Designing a minibinder against a bacterial dephospho-CoA kinase

A surface made largely of loops and a short strand poses a chemical problem: a binder must cover its nonpolar side chains without leaving its backbone polar groups cut off from hydrogen-bond partners. Here the surface belonged to a bacterial GTP-dependent dephospho-CoA kinase, and the binder was a helical protein of 65 residues. Binding was never measured, and every structure and effect described is a computed prediction.

Target sequence: MRKGEIDREGRLTLPDNLRPQLQQPMGLVLHGDMIEKSIEKNKQNFLITVGDVATKTLLDNGITPTLAIIDNKVERKPYTGLKKYRAQLAKSKKVTSGPGYISREAMQALKVRPFKGVIEVNGEEDLLALPAIAYAPLGSVVYYGQPPIAAWACGPILEGLVEIAVTDESKKNAQELLEQFL

Starting binder: MSLKESLKHVIRSLKELIAFVKKAKDKGKDKDKDGAFDEEDAKEAKLYFNYLMRQYKQLLKLLNQ

Computed backbone of the complex, before any changes:
């Protein structure tokens, strides 16, 4: 791929050298009872979930995300954990994005106002945490799942739910990361 | 995960990060070796340190409750 060039479909492609940085969580990794406490603390905020497990976690706690980004898969297999919430998630905008890129279609969906609803992704939704942070209203909270990383060069990262407050700083960081996509 | 186990994770992982940075800097002083502590190693170490600091700061808040 030519450096700095968006492909013909208007994609933002994740460069290999950025991948290790994105494996690190962008916010506080919550475990156990801290998850419930965070959700209760933030329940009046605009809440954005990226991933089916994060979405299920809020719904299991009685909180409907303002915006949910899902793909109905966990680890590349169909995920049925959201089945009992079908009515709450039924009206979705479908986009194609990933793996390894963010589509123009997905970027545009995250610019739609009001910033709410369900985005259903054909592909992989994990990279969409970046534009979600970048485009969300200030004061929003983004949640996404952190897989465990046991054998990373610096040390382990525990599995949990990542909590990211959307501030000027976190938006700037997300925008700077997106600018490094090819 | 309990508060005690979370604190142990942070402390152990900080020791590992310090050892990683020290080992990488020692390799950089040896001109006969590839794999000197490069700019990507520094970014990765900083990100991991930030992760550990976020986890540590939240543990301190819980201890103050």
């Amino acid at each position: 791929m030519r450096k700095g060039e968006i492909d013909r479909e208007g994609r933002l492609t994740l460069p290999d050298n950025l991948r290790p940085q994105l494996q690190q969580p962008m916010g506080l990794v919550l475990h156990g009872d801290m998850i419930e406490k965070s959700i209760e603390k933030n329940k009046q905020n605009f809440l954005i979930t990226v991933g089916d497990v994060a979405t299920k976690t809020l719904l299991d706690n009685g909180i409907t995300p303002t915006l949910a980004i899902i793909d109905n898969k966990v680890e590349r297999k169909p995920y049925t954990g959201l089945k009992k919430y079908r009515a709450q998630l039924a009206k979705s905008k479908k986009v194609t994005s990933g793996p390894g890129y963010i589509s123009r279609e997905a970027m545009q969906a995250l610019k739609v106002r009001p910033f709410k609803g369900v985005i259903e992704v054909n592909g992989e939704e994990d990279l969409l945490a970046l534009p979600a942070i970048a485009y969300a209203p200030l004061g929003s909270v983004v949640y996404y799942g952190q897989p465990p990383i046991a054998a990373w060069a610096c040390g382990p990262i525990l599995e949990g739910l990542v909590e990211i407050a959307v501030t000027d700083e976190s938006k700037k960081n997300a925008q700077e990361l997106l600018e490094q996509f090819l | 995960m309990s508060l005690k186990e979370s604190l142990k994770h942070v402390i152990r992982s900080l020791k590992e990060l310090i050892a990683f940075v020290k080992k990488a800097k020692d390799k950089g002083k040896d001109k006969d070796k590839d794999g000197a502590f490069d700019e990507e190693d520094a970014k990765e170490a900083k990100l991991y340190f930030n992760y550990l600091m976020r986890q540590y700061k939240q543990l301190l808040k819980l201890l103050n409750q």

The binder's second helix supplied most of the starting interface. Its Y48 lay along the target's C154 to I157 loop, while its R54 and Q55 hydrogen-bonded to the target backbone between P25 and V29. A script made each mutant from the baseline, the best design up to that point.

R12K strengthened the modelled interaction and was carried forward. Neither side chain at this first-helix position touched the target steadily. Elsewhere, binder Q55 gained a hydrogen bond to the backbone of target G27, and binder Y51 lost contact with target V29, so the benefit was presumably indirect.

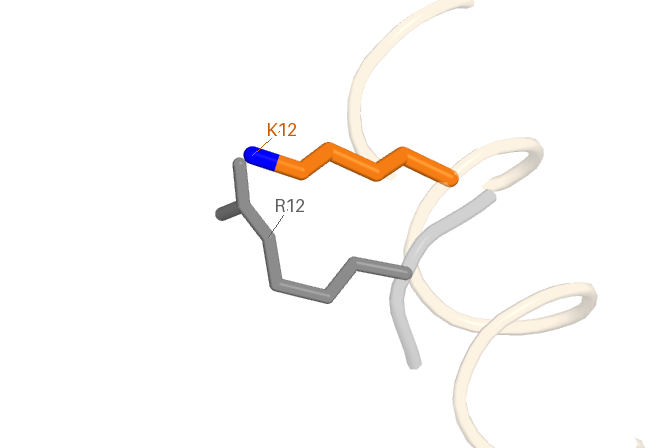
R12K, with the old side chain gray and the new one orange; target residues, otherwise blue, are too distant to appear. Dashes in these pictures mark polar contacts in a single prediction; some don't hold up in repeat predictions, and the text doesn't count them.

L17Y with Q58L was favored by the calculation, and both mutations joined the baseline. In the first helix, tyrosine kept leucine's contact with target C154. In the second, L58 covered target G27 as well as L28, plausibly a better match for this nonpolar patch. Binder L62 also reached target L28, while binder E44 left target C154. Neither mutation could be credited alone.

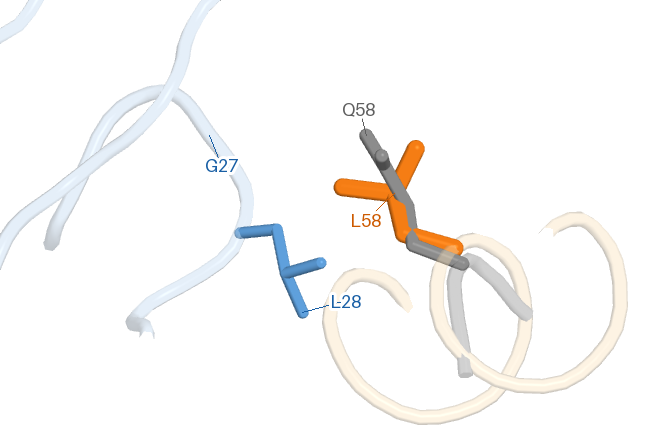
Q58L beside target G27 and L28.

Q55V made the modelled interaction much weaker. The glutamine had rested against target L28 and V29 and hydrogen-bonded to the backbone of G27 and V29. Valine's short, nonpolar side chain cannot make those bonds, a likely reason why the mutant could not be placed reliably.

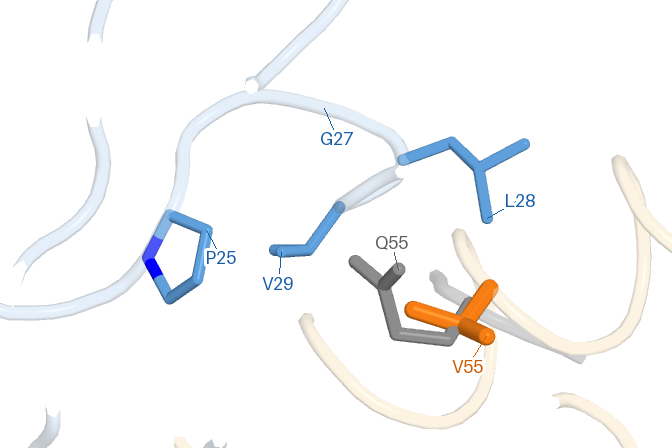
Q55V with target P25, G27, L28 and V29.

Together, S2T, E44R and L58Q made little difference and were not kept. Near the binder's N-terminus, T2 only grazed target D33, and in the second helix R44 lay against target W152 as glutamate had, despite the opposite charge. Q58 kept target L28 but lost G27. Small gains and losses elsewhere may have cancelled.

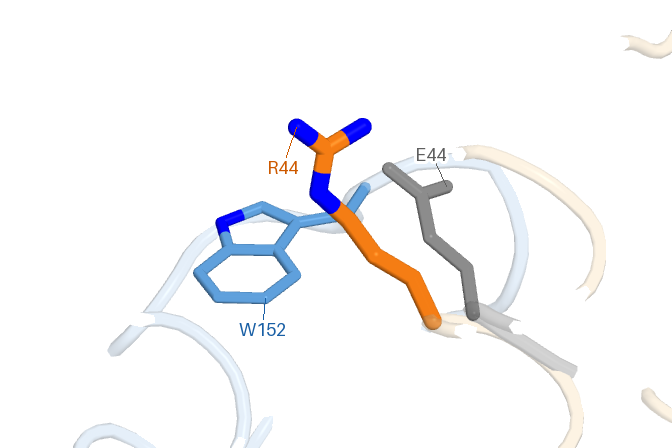
E44R next to target W152.

S6M left the prediction about level, so serine stayed. Methionine extended from the first helix onto target H31 and M34, which serine had only brushed. However, binder L59 lost target M34 and binder L62 lost target L28, suggesting that packing had merely been redistributed.

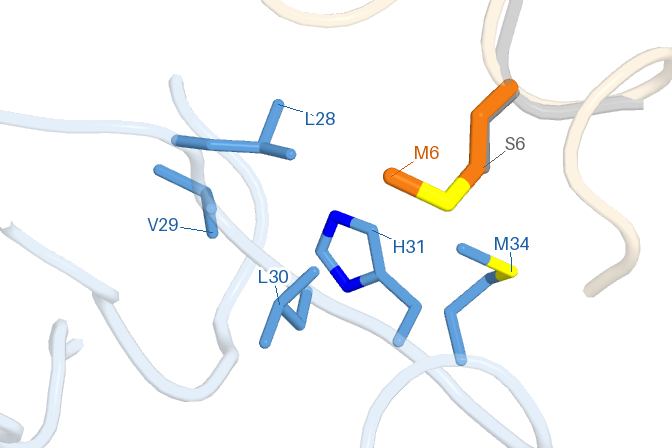
S6M with target L28, V29, L30, H31 and M34.

The calculation was indifferent to Y51F, which was not adopted. Either ring, in the middle of the second helix, sat against target P25 and I157. The hydroxyl therefore seemed dispensable in this baseline.

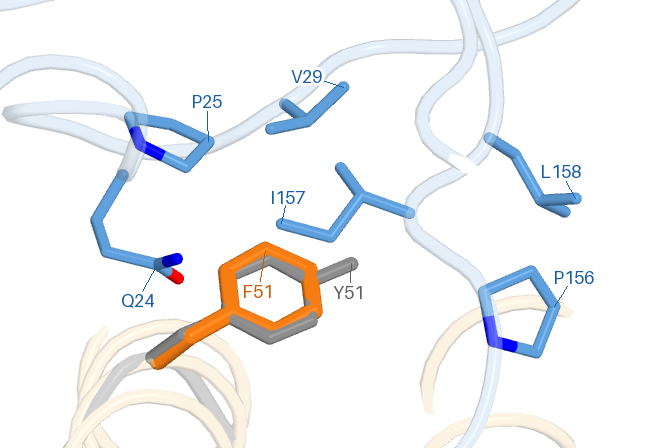
Y51F among target P25, V29, I157 and L158.

The combination of A45V, Y51V and L58Y was strongly disfavored, and no dependable complex emerged. In the baseline, A45 had skimmed target C154, Y51 had covered target P25 and I157, and L58 had met target G27 and L28. Removing the ring at 51 may have left a gap, though crowding at the other positions was also possible.

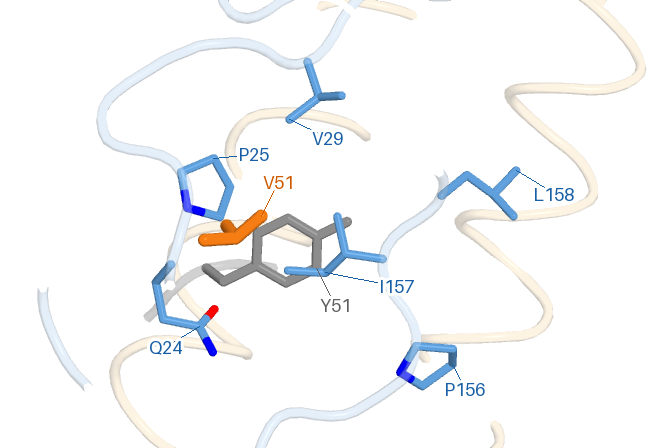
Y51V near target P25, V29, I157 and L158.

With Y17W, Y51K and R54K, the modelled interaction became far weaker and the binder's placement uncertain. Lysine put a charge where Y51 had met the target's nonpolar P25 and I157. R54K endangered a hydrogen bond to the backbone of target P25, and Y17W added bulk beside target C154. Any of these could have contributed.

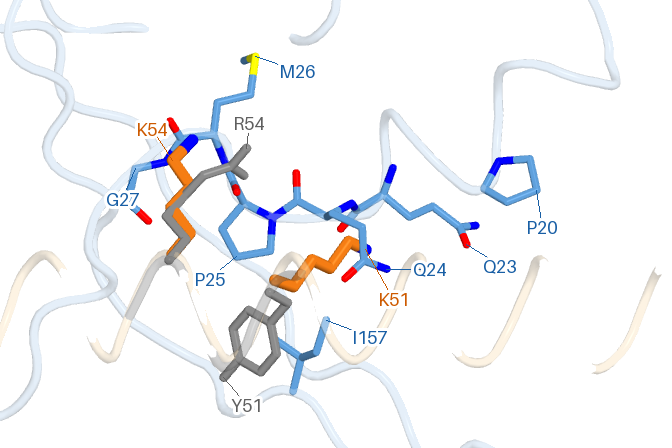
Y51K and R54K laid onto the earlier design's pose, with target P25, M26, G27 and I157.

M1F had no appreciable effect and was set aside. Phenylalanine kept methionine's contact with target H31 and added L158, while binder L62 slipped off target L28. Extra packing from a terminal loop may count for little because chain ends tend to be mobile.

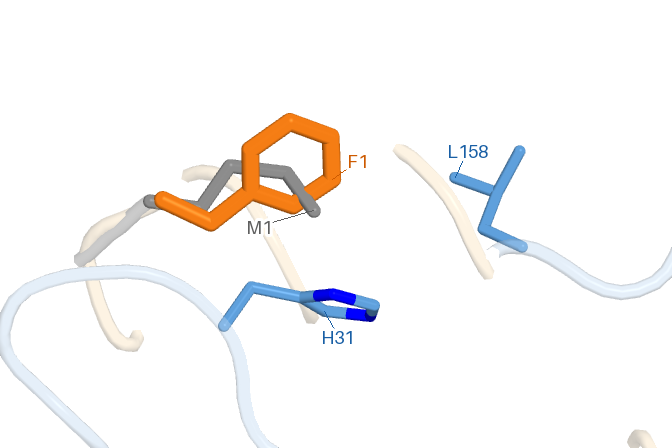
M1F alongside target H31 and L158.

Pairing L47G with Q65N weakened the modelled interaction. From the second helix, L47 had nestled among target P20, Q21, Q24 and W152, whereas glycine scarcely reached Q24. The binder's last residue lost only a glancing contact with target K41. L47G was thus the likelier cause, since glycine both removes packing and tends to destabilize helices.

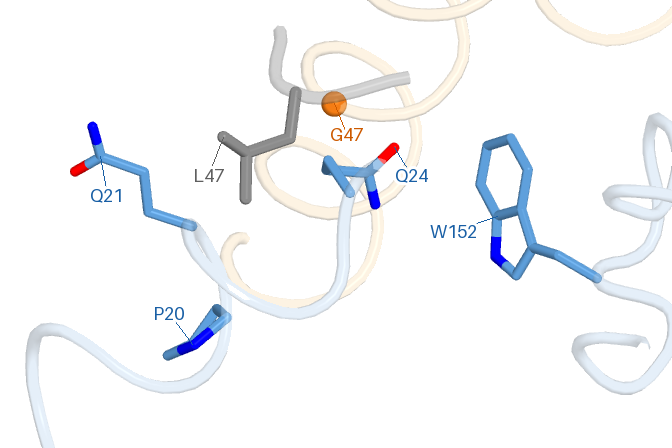
L47G with target P20, Q21, Q24 and W152.

Y48W with L59I was heavily disfavored, leaving no trustworthy binding geometry. Binder Y48 had fitted against target W152 and C154 through I157, with a hydrogen bond to the P156 backbone, and binder L59 had touched target L28 and M34. The larger indole may not have fitted the loop, although isoleucine's different branching could also have mattered.

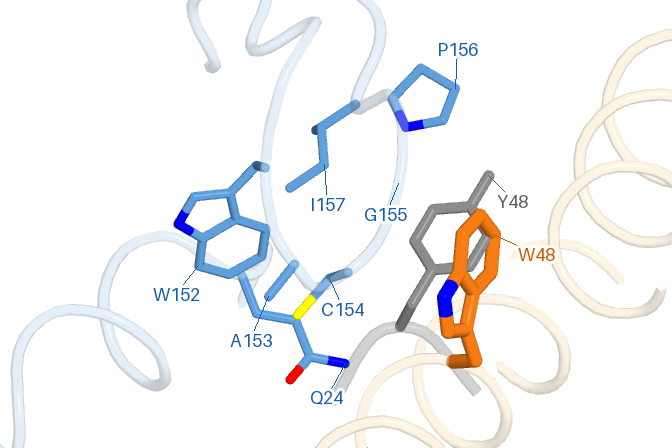
Y48W beside target Q24 and the W152 to I157 loop.

Y48R alone greatly weakened the modelled interaction. Of tyrosine's target partners, arginine retained only I157, and binder F20 also lost target C154. A flexible, charged chain appeared to be a poor substitute for a flat ring against this largely nonpolar loop.

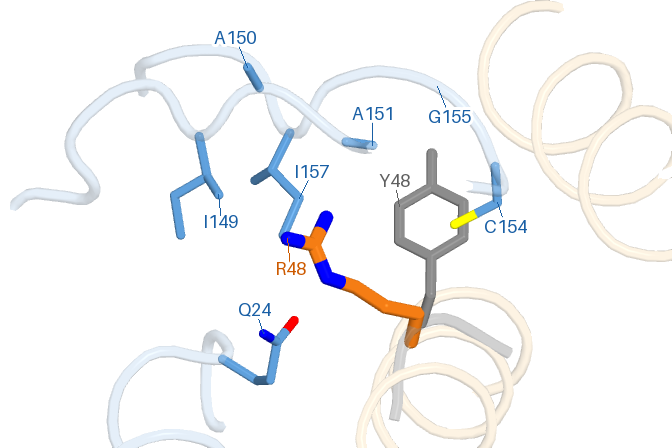
Y48R with target Q24, C154, G155 and I157.

The calculation disfavored Y17V. Valine still touched target C154, as leucine and tyrosine had, and binder R54 lost its packing against target G27. These contacts did not clearly explain the result, but valine's small size or low helix propensity may have played a part.

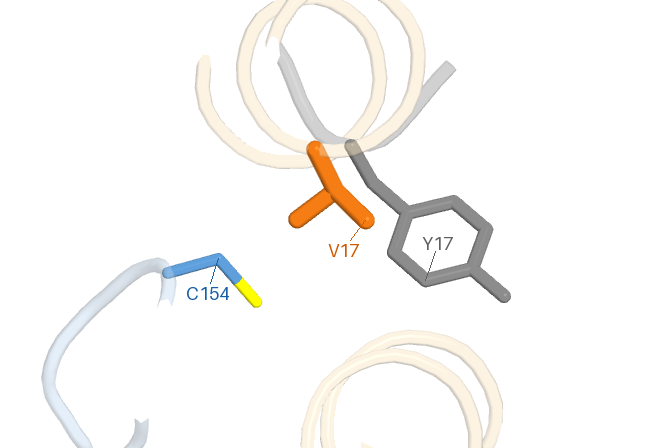
Y17V next to target C154.

L47A combined with L59V gave a much weaker modelled interaction, with no well-defined arrangement of the two chains. Both mutations shortened second-helix leucines, one facing target P20, Q21, Q24 and W152, the other target L28 and M34. Lost nonpolar packing was the probable cause, though the share of each was unknown.

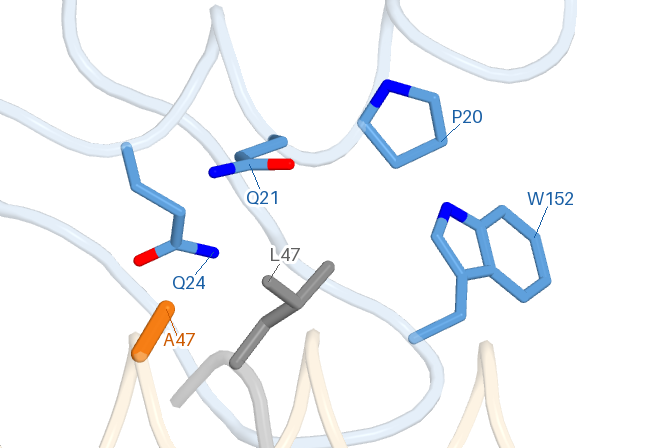
L47A among target P20, Q21, Q24 and W152.

The mutant carrying L3A, L62M and Q65D came out about even with the baseline, which stood. Binder A3 settled against target M34, binder residue 62 exchanged target L28 for M34, and D65 formed a salt bridge with target K41. An ion pair at a chain end competes with water, which may be why no gain followed.

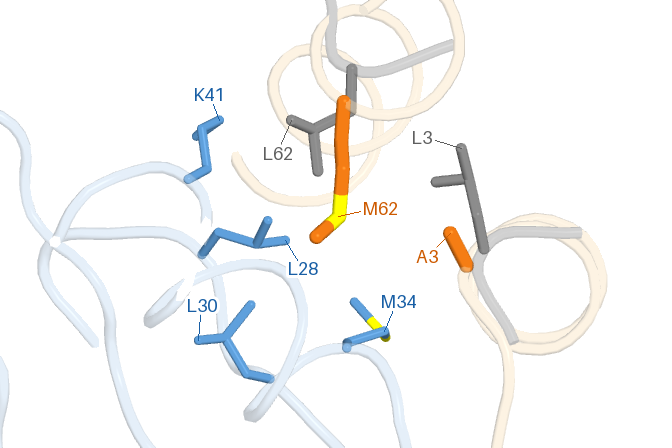
L62M and L3A with target L28, L30, M34 and K41.

S6T was essentially neutral and was not retained. Like methionine, threonine made fuller contact with target H31 and M34 while binder L59 lost target M34, again suggesting an even trade.

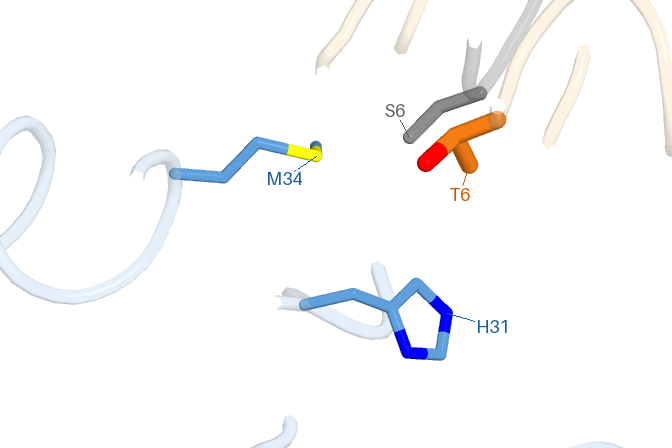
S6T beside target H31 and M34.

L3A, S6W and F20Y together made the modelled interaction stronger, and all were kept. Along the first helix, A3 met target M34, and Y20 preserved phenylalanine's contacts with target A153 and C154. W6 spanned target H31, M34 and L158 and hydrogen-bonded to the V29 backbone. This went beyond what methionine or threonine had done, making tryptophan a plausible but unproven source of the gain. Binder Y51 gained a hydrogen bond to the backbone of target L158, while binder Y48 lost its bond to target P156, and binder L47 and L59 gave up some packing.

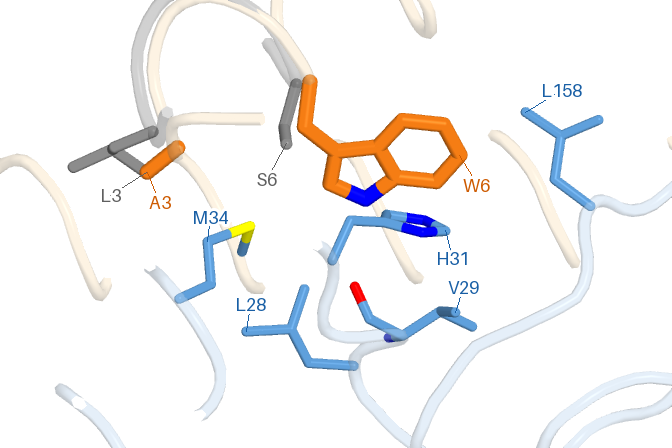
S6W and L3A with target L28, V29, H31, M34 and L158.

This mutant, carrying L3A, S6W, R12K, L17Y, F20Y and Q58L, was the best overall, with a modelled interaction far stronger than at the start.

Final binder: MSAKEWLKHVIKSLKEYIAYVKKAKDKGKDKDKDGAFDEEDAKEAKLYFNYLMRQYKLLLKLLNQ

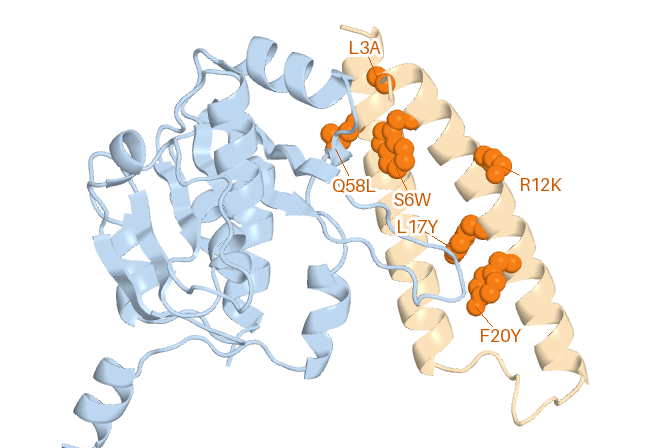
The final complex, with the target pale blue, the binder pale orange and side chains that differ from the start as orange spheres.

The predictions favored a binder that combined nonpolar packing with hydrogen bonds to the target's backbone. On the second helix, that meant tyrosine at 48 against the target's W152 to P156 loop, an aromatic ring at 51, and glutamine at 55 to bond with target G27 and V29. Combined mutations also supported, less directly, arginine at 54 and leucines at 47, 58 and 59. On the first helix, the favored design had tryptophan at 6, along with lysine at 12 and tyrosine at 17, which may both have acted indirectly. The changes to avoid were a charge at 48, valine at 17 or 55 and, probably, loss of the ring at 51 or shortening of the leucines at 47 and 59. Added contacts at the chain ends brought no clear predicted benefit.